User: How can a nanobody grip a helical surface where greasy side chains lie among polar and charged ones? The target is a death-on-curing family toxin from a type II toxin-antitoxin system of Opitutae.

Target sequence: MEPTWLLRETVLTLHEQSLALFGGLAGIRDEVMLDSALKRPEDLWYYSKPTLPELSASYAFGLAKNHPFFDGNKRIAFLAAVTFLEVNGRRFKGSEVEAILNTLALAAGELDEKGFAAWLEVSSTAPTS

Starting nanobody: DVQLVESGGGLVQPGGSLRLSCAASGDVPIIYIMGWYRQAPGKQRELVATILLYGYALYADSVKGRFTISRDNAKNTVYLQMNSLRPEDTAVYYCNAFVLHASRPRPGYWGQGTLVTVSS

Here is the predicted structure of the unmutated complex.
Amino acid sequence: MEPTWLLRETVLTLHEQSLALFGGLAGIRDEVMLDSALKRPEDLWYYSKPTLPELSASYAFGLAKNHPFFDGNKRIAFLAAVTFLEVNGRRFKGSEVEAILNTLALAAGELDEKGFAAWLEVSSTAPTS
Amino acid sequence: DVQLVESGGGLVQPGGSLRLSCAASGDVPIIYIMGWYRQAPGKQRELVATILLYGYALYADSVKGRFTISRDNAKNTVYLQMNSLRPEDTAVYYCNAFVLHASRPRPGYWGQGTLVTVSS
């Protein structure tokens, strides 16, 4: 079943809120790189059978790598990933420390996209119904 | 449409506590981001706390450790527990919500605000 994708406006809202809380220069540095990052998980789904954590990691990797905003690219990479999981029914349960460390490692290239997906998988669960 | 109604504001002494509530009513779709903003006289509105669908929360540094945001999805209600209140927390507090619709972008919805006054 096709997942619910993040809207561009959702990502922009999360980015603005992140800057309001943690500081940084507002604005989109490169709109083409933003749109490319947001399309990346949709392309992955079209060409393979990824899990929700793998799609979530595709958002994080694309935003961190493409650097579409002036500031806050690492934070929005993580927030987009968690939001995607949650709107698709997986509850994120990782700690703030884990989130910081894994997102920094992803941005530095010390943790690859598959490793980030594995962390999201173990750090999230389906909701109790 | 969605209507947001805040409550729980009032006058409190420094060091005191208040709990704000914001209930969403009407034809309510999934609300994926809820948050609290505040605006002191003569200042710009600022984000205080935000909470995602299943409880992942972020806080402004000025309130971290003192304020707790939570939500009850069955009631479409968000709460802000404010402890150890200071005079600088005096402001009108506004609830904000962003909803998920499958095919359309959304403006945020705003409540009318509730006044919190912290003074001796």
């Amino acid at each position: 079943m096709e997942p619910t994708w993040l809207l561009r406006e959702t990502v922009l809202t999360l980015h603005e809120q992140s800057l309001a809380l943690f500081g940084g220069l507002a604005g989109i540095r490169d709109e083409v790189m933003l749109d490319s990052a947001l399309k990346r998980p949709e392309d992955l789904w079209y060409y393979s059978k990824p899990t929700l954590p793998e799609l979530s990691a595709s958002y994080a990797f694309g935003l961190a790598k493409n650097h579409p905003f002036f500031d806050g690219n690492k934070r929005i990479a993580f927030l987009a990933a968690v939001t995607f999981l949650e709107v698709n029914g997986r509850r994120f349960k990782g700690s703030e420390v884990e989130a910081i460390l894994n997102t920094l490692a992803l941005a530095a290239g010390e943790l690859d996209e598959k490793g980030f997906a594995a962390w999201l998988e173990v750090s999230s669960t389906a909701p109790t119904s | 449409d969605v209507q947001l109604v805040e409550s729980g504001g009032g006058l409190v002494q420094p060091g005191g506590s208040l709990r704000l509530s914001c209930a969403a009513s009407g034809d309510v779709p999934i609300i994926y981001i809820m948050g609290w903003y505040r605006q002191a006289p003569g200042k710009q509105r600022e984000l205080v706390a935000t909470i995602l669908l299943y409880g992942y929360a972020l806080y402004a540094d000025s309130v971290k450790g003192r304020f707790t945001i939570s939500r009850d999805n069955a009631k479409n209600t968000v709460y802000l527990q404010m402890n150890s209140l200071r005079p600088e927390d005096t402001a009108v507090y506004y609830c904000n919500a962003f909803v998920l619709h499958a095919s359309r972008p959304r403006p945020g919805y705003w409540g009318q605000g509730t006044l919190v006054t912290v003074s001796s």

Expert: It has to cover the hydrophobic groups while leaving buried polar groups with partners. In the starting model, the nanobody's CDR2 meets the target's F78, L79, E86 and F92, CDR1 and CDR3 meet the helix running through T10 and L14, and the framework reaches L21 and E96. Numbering is sequential along each chain, with no antibody scheme. Every structure and binding effect here is computed, not measured.

User: Each trial makes one substitution in the working design, meaning the best nanobody so far. Which way does Y54L, in CDR2, move binding?

Expert: Upward: predicted binding plainly improves, and Y54L enters the working design. Leucine keeps tyrosine's backbone hydrogen bond to the target's E86 and its contacts with E86 and R91, while adding G89. The binder's Y56 also gains a backbone bond to E86. The smaller side chain may let the loop settle more snugly.

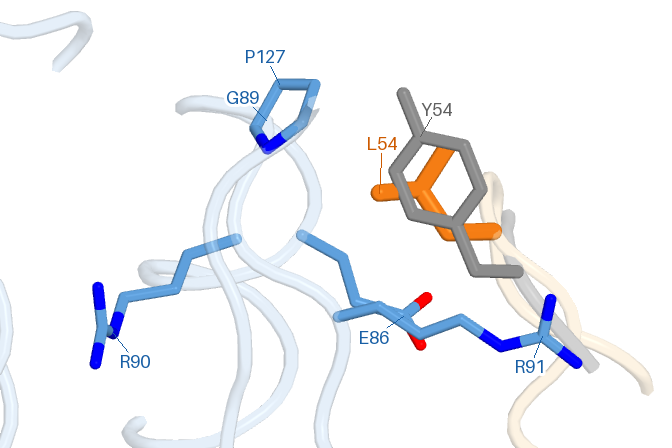
Y54L beside target E86, G89 and R91, with the old side chain gray, the new one orange and target residues blue. Here and below, any dashes link polar atoms that lie close in one sampled model; a bond that most other predictions lack is treated as absent in the text.

User: Does I33F, in CDR1, raise, lower or preserve binding?

Expert: It sharply lowers predicted binding. Isoleucine rests against the target's L14, whereas the phenylalanine variant has no reliable docked position. With no new contacts to inspect, the cause is unclear.

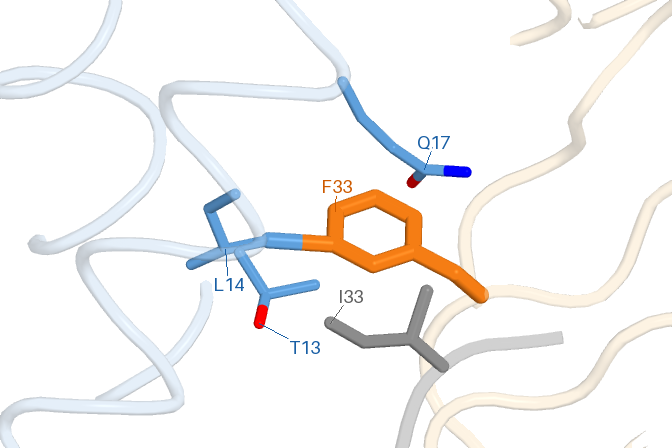
I33F with target T13, L14 and Q17.

User: Would you keep or drop L53N, in CDR2?

Expert: Drop it; predicted binding suffers badly. Leucine touches the target's V87 and hydrogen-bonds to E86 through its backbone. With asparagine, the complex cannot be modelled with confidence. A polar amide is probably a poor partner for valine's methyl groups.

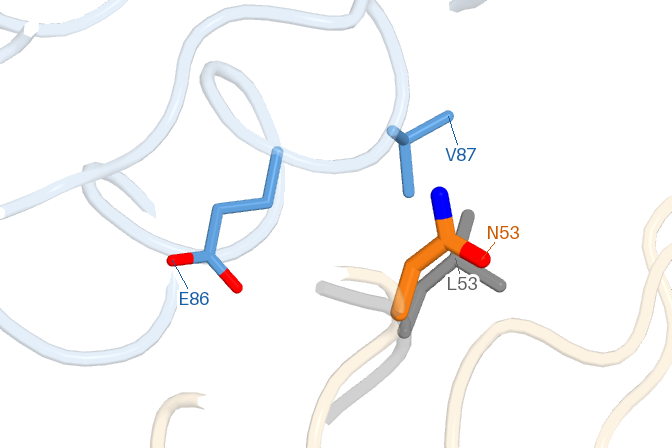
L53N with target E86 and V87.

User: Would L52F, also in CDR2, count as affinity maturation?

Expert: No, it severely erodes predicted affinity. Leucine sits against the target's T83, and phenylalanine leaves the binding arrangement uncertain. The ring is hydrophobic too, so its size or shape is the likelier problem.

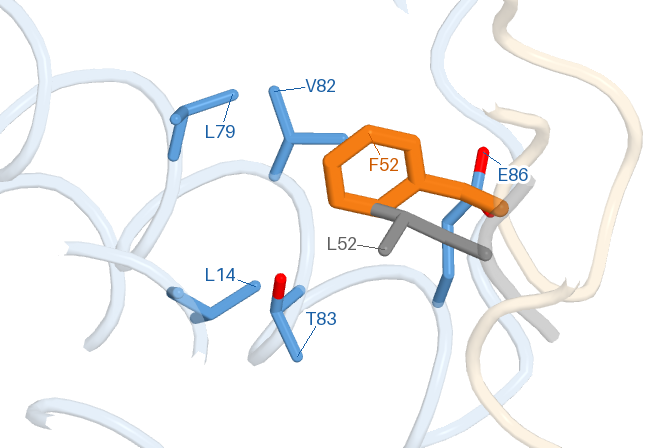
L52F near target L14, V82 and T83.

User: What does L54V do to the bound state?

Expert: The modelled bound state is strongly destabilised, and no convincing pose emerges. Leucine reaches the target's E86, G89 and R91. Valine is shorter and branches right beside the backbone, so it may fall short of them or strain the loop.

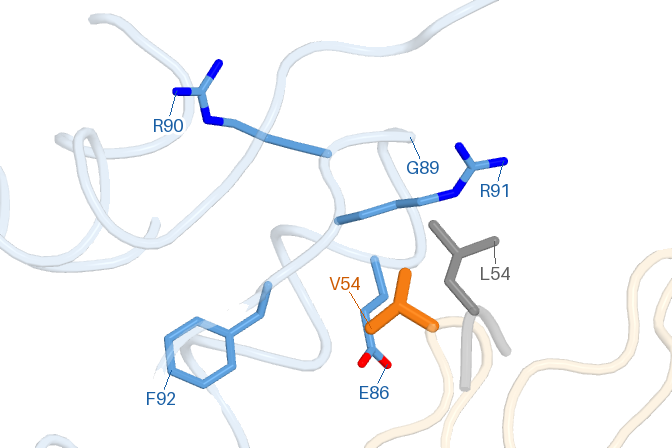
L54V with target E86, G89 and R91.

User: In which direction does Y56N, in CDR2, shift binding?

Expert: Steeply downward, by prediction. Besides its backbone bond to the target's E86, tyrosine lies across F78, V82 and F92. The asparagine variant cannot be placed reliably, plausibly because a small amide leaves that hydrophobic patch uncovered.

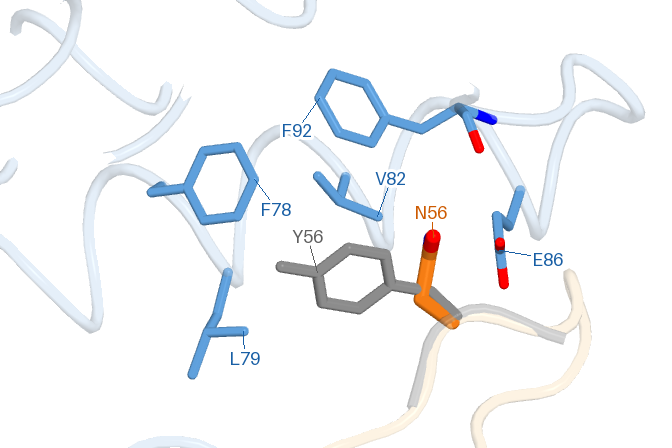
Y56N laid onto the earlier design's pose, with target F78, V82 and F92.

User: Is binding raised, lowered or preserved by L53E?

Expert: Predicted binding is plainly lowered. Leucine's backbone bond to the target's E86 and its contact with V87 give way to a glutamate that only grazes both. The binder's Y56 loses its own bond to E86, although L52 picks up V82. A negative charge probably sits badly between a valine and another glutamate.

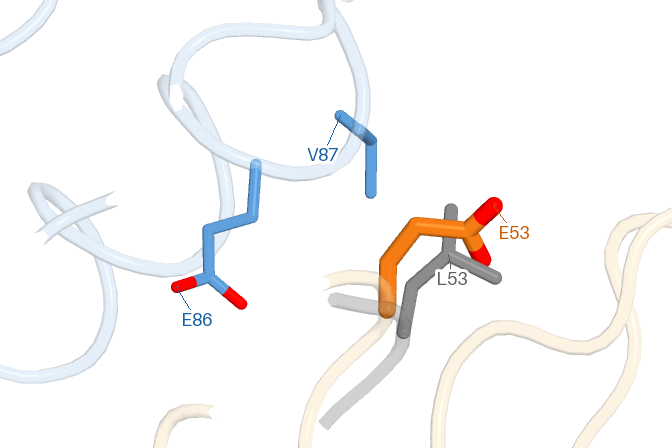
L53E beside target E86 and V87.

User: Is F98I, in CDR3, one to keep or drop?

Expert: Drop it; computed binding is much weaker. Phenylalanine spans the target's E9, T10 and T13, while isoleucine holds only T13. A new backbone bond from the binder's L54 to the target's R91 does not compensate. The broad ring appears to cover this stretch of helix better.

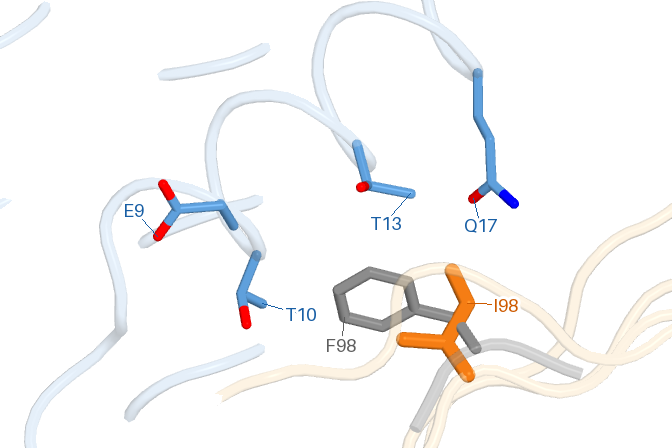
F98I with target E9, T10 and T13.

User: Does G55D, in CDR2, mature affinity?

Expert: No, predicted affinity falls a long way, and the variant lacks a trustworthy pose. Glycine only brushes the target's E86, so lost contact explains little. The loop may need glycine's backbone freedom, or aspartate may be repelled by E86.

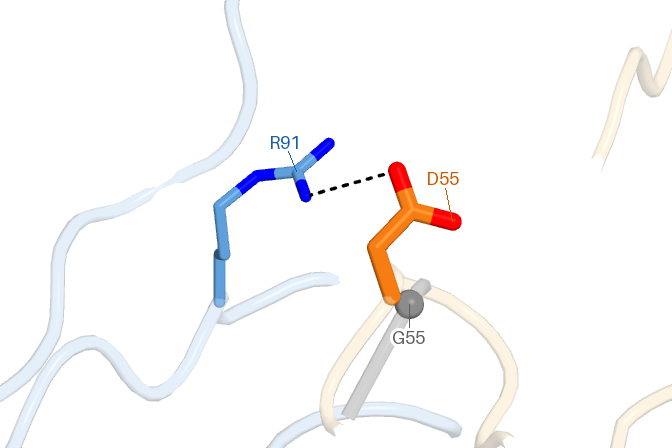
G55D near target R91.

User: How would you describe the effect of L52V on the bound state?

Expert: It is heavily destabilised in the prediction, with no dependable docking. Valine may be too short to reproduce leucine's contact with the target's T83. Since phenylalanine also fares badly, this position seems to need a close fit.

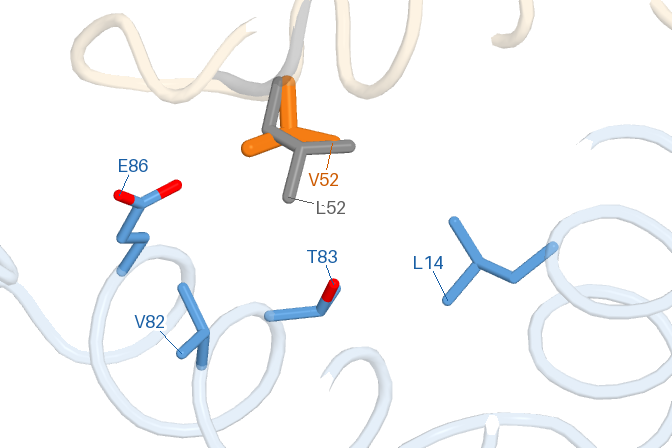
L52V with target V82, T83 and E86.

User: Does binding go up or down with Y56G?

Expert: Predicted binding goes far down, and the model cannot settle on a complex. Glycine removes the whole ring that covers the target's F78, V82 and F92. It could still offer a backbone bond to E86, which suggests that this bond alone is insufficient.

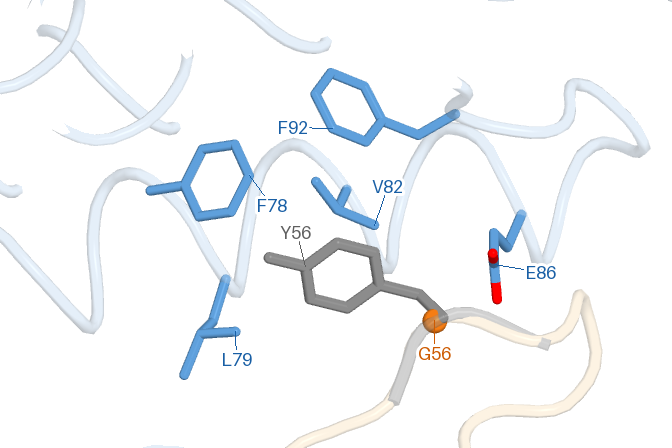
Y56G laid onto the earlier design's pose, near target F78, V82 and F92.

User: Does L54W strengthen binding, weaken it or leave it alone?

Expert: It greatly weakens predicted binding. Leucine's fit against the target's E86, G89 and R91 is replaced by an uncertain pose. Tyrosine is accommodated here, so a ring as such is allowed, but tryptophan's double ring may be too bulky.

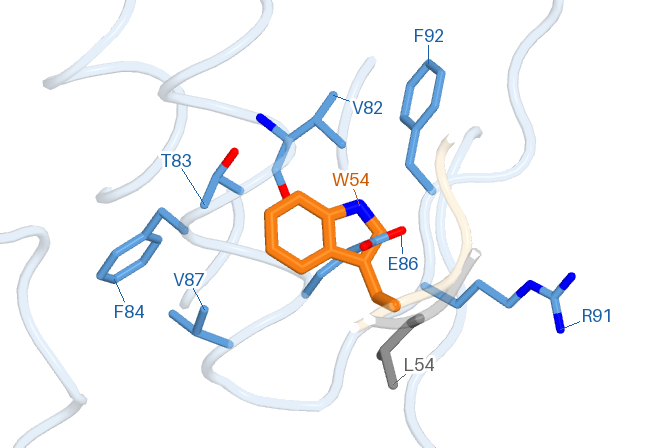
L54W laid onto the earlier design's pose, with target E86, V87 and R91.

User: Would you keep or drop L100R, in CDR3?

Expert: Keep it; predicted binding improves greatly, and the working design becomes Y54L/L100R. Leucine only skims the target's L7 and T10, and arginine only skims T4. Elsewhere, the binder's L58 gains contact with the target's F22. These small changes hardly explain so large a gain, though arginine may suit a solvent-facing edge better than leucine does.

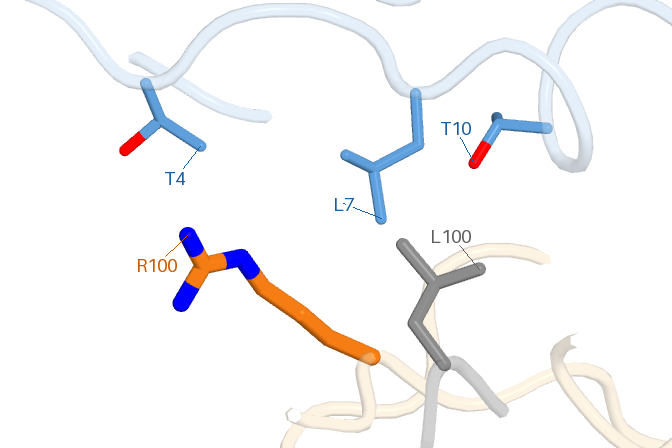
L100R near target T4, L7 and T10.

User: With R100 in place, would L53N be an affinity-maturing change?

Expert: No, it plainly erodes predicted affinity, though this time the complex can be modelled. Leucine's backbone bond to the target's E86 and contact with V87 are exchanged for an asparagine that leans on E86 and hydrogen-bonds to its backbone. The binder's G55 gains a backbone bond to E86, and L54 reaches the target's R90. These additions apparently cannot repay the loss of hydrophobic contact with V87.

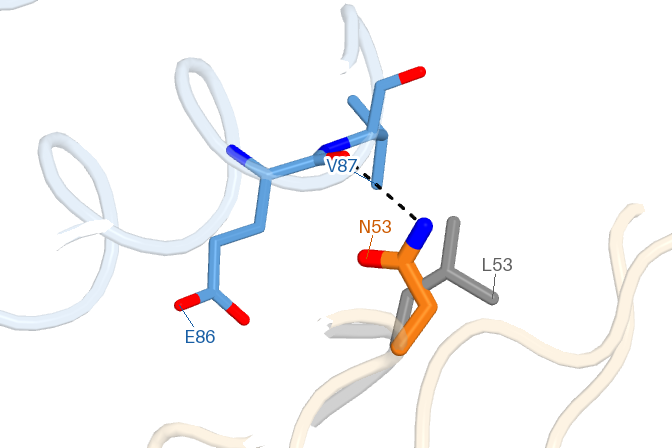
L53N in the R100 design, with target E86 and V87.

User: How does L52Y affect the bound state?

Expert: The computed bound state is badly destabilised. Leucine's contact with the target's T83 gives way to a complex too uncertain to interpret. Two aromatic rings and a shorter valine all do poorly here, consistent with a space shaped for leucine.

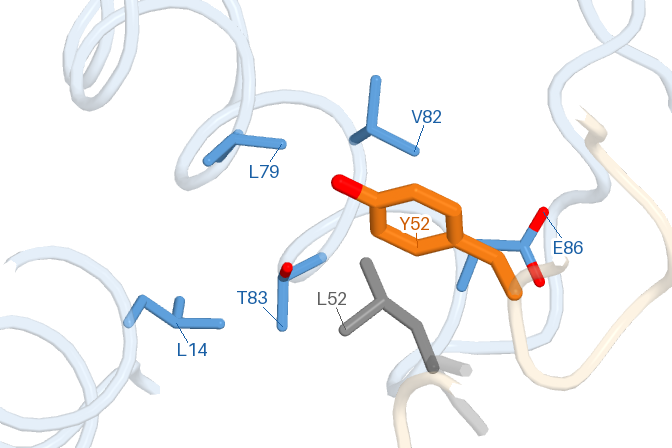
L52Y near target L14, V82 and T83.

User: What direction does binding take with Y56H?

Expert: Downward: predicted binding plainly deteriorates, though less than with asparagine or glycine earlier. Histidine retains tyrosine's contacts with the target's F78, V82 and F92, and the backbone bond to E86, but the binder's L58 loses the target's F22. A smaller, more polar ring probably covers the same patch less effectively.

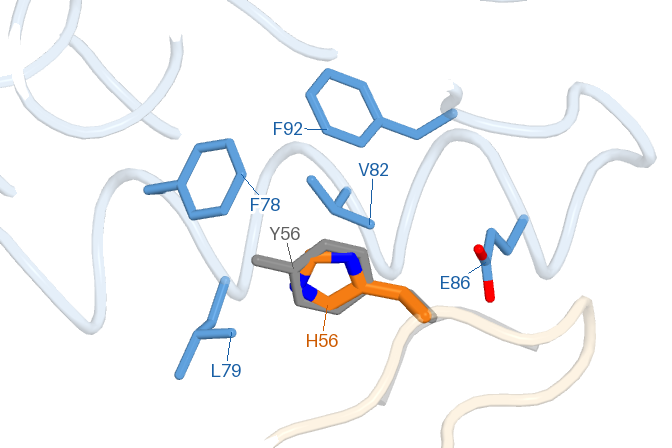
Y56H with target F78, V82, E86 and F92.

User: Does I33F raise, lower or preserve binding now that R100 is present?

Expert: It roughly preserves predicted binding, so the working design keeps isoleucine. Isoleucine touches the target's T13 and L14; phenylalanine adds T10 and T83, and the binder's Y32 also gains T10. The wider contact brings no clear benefit. The same substitution is very costly without R100, so its predicted effect depends on the rest of the nanobody.

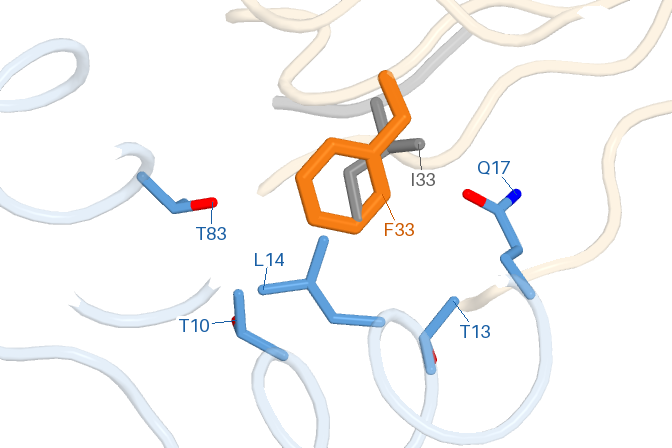
I33F in the R100 design, with target T10, T13, L14 and T83.

User: Which design is best overall?

Expert: Y54L/L100R, which has a confidently modelled interface and far better predicted binding than the start.

Final nanobody: DVQLVESGGGLVQPGGSLRLSCAASGDVPIIYIMGWYRQAPGKQRELVATILLLGYALYADSVKGRFTISRDNAKNTVYLQMNSLRPEDTAVYYCNAFVRHASRPRPGYWGQGTLVTVSS

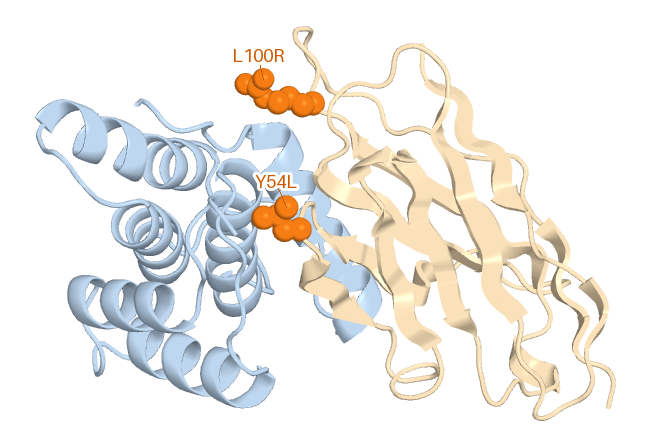
The whole final complex, with the target pale blue, the binder pale orange and the side chains that differ from the start as orange spheres.

User: What does this target want from a binder?

Expert: The predictions favor a closely fitted, largely hydrophobic CDR2. That means leucine at 52 against the target's T83, at 53 against V87, and at 54 beside G89 and R91, then glycine at 55 and tyrosine at 56 over F78, V82 and F92. The backbones of binder residues 53, 54 and 56 hydrogen-bond to the target's E86.

In CDR3, they favor phenylalanine at 98 over the target's T13 and arginine at the peripheral position 100. In CDR1, isoleucine suffices at 33. The binder's L47 and L58 cover the target's L21, T50 hydrogen-bonds to the target's Q17, and K64 forms a salt bridge with the target's E96, although no trial tests those positions.

The predictions argue against rings or valine at 52, polar or acidic side chains at 53, valine or tryptophan at 54, aspartate at 55, and smaller replacements for the rings at 56 and 98.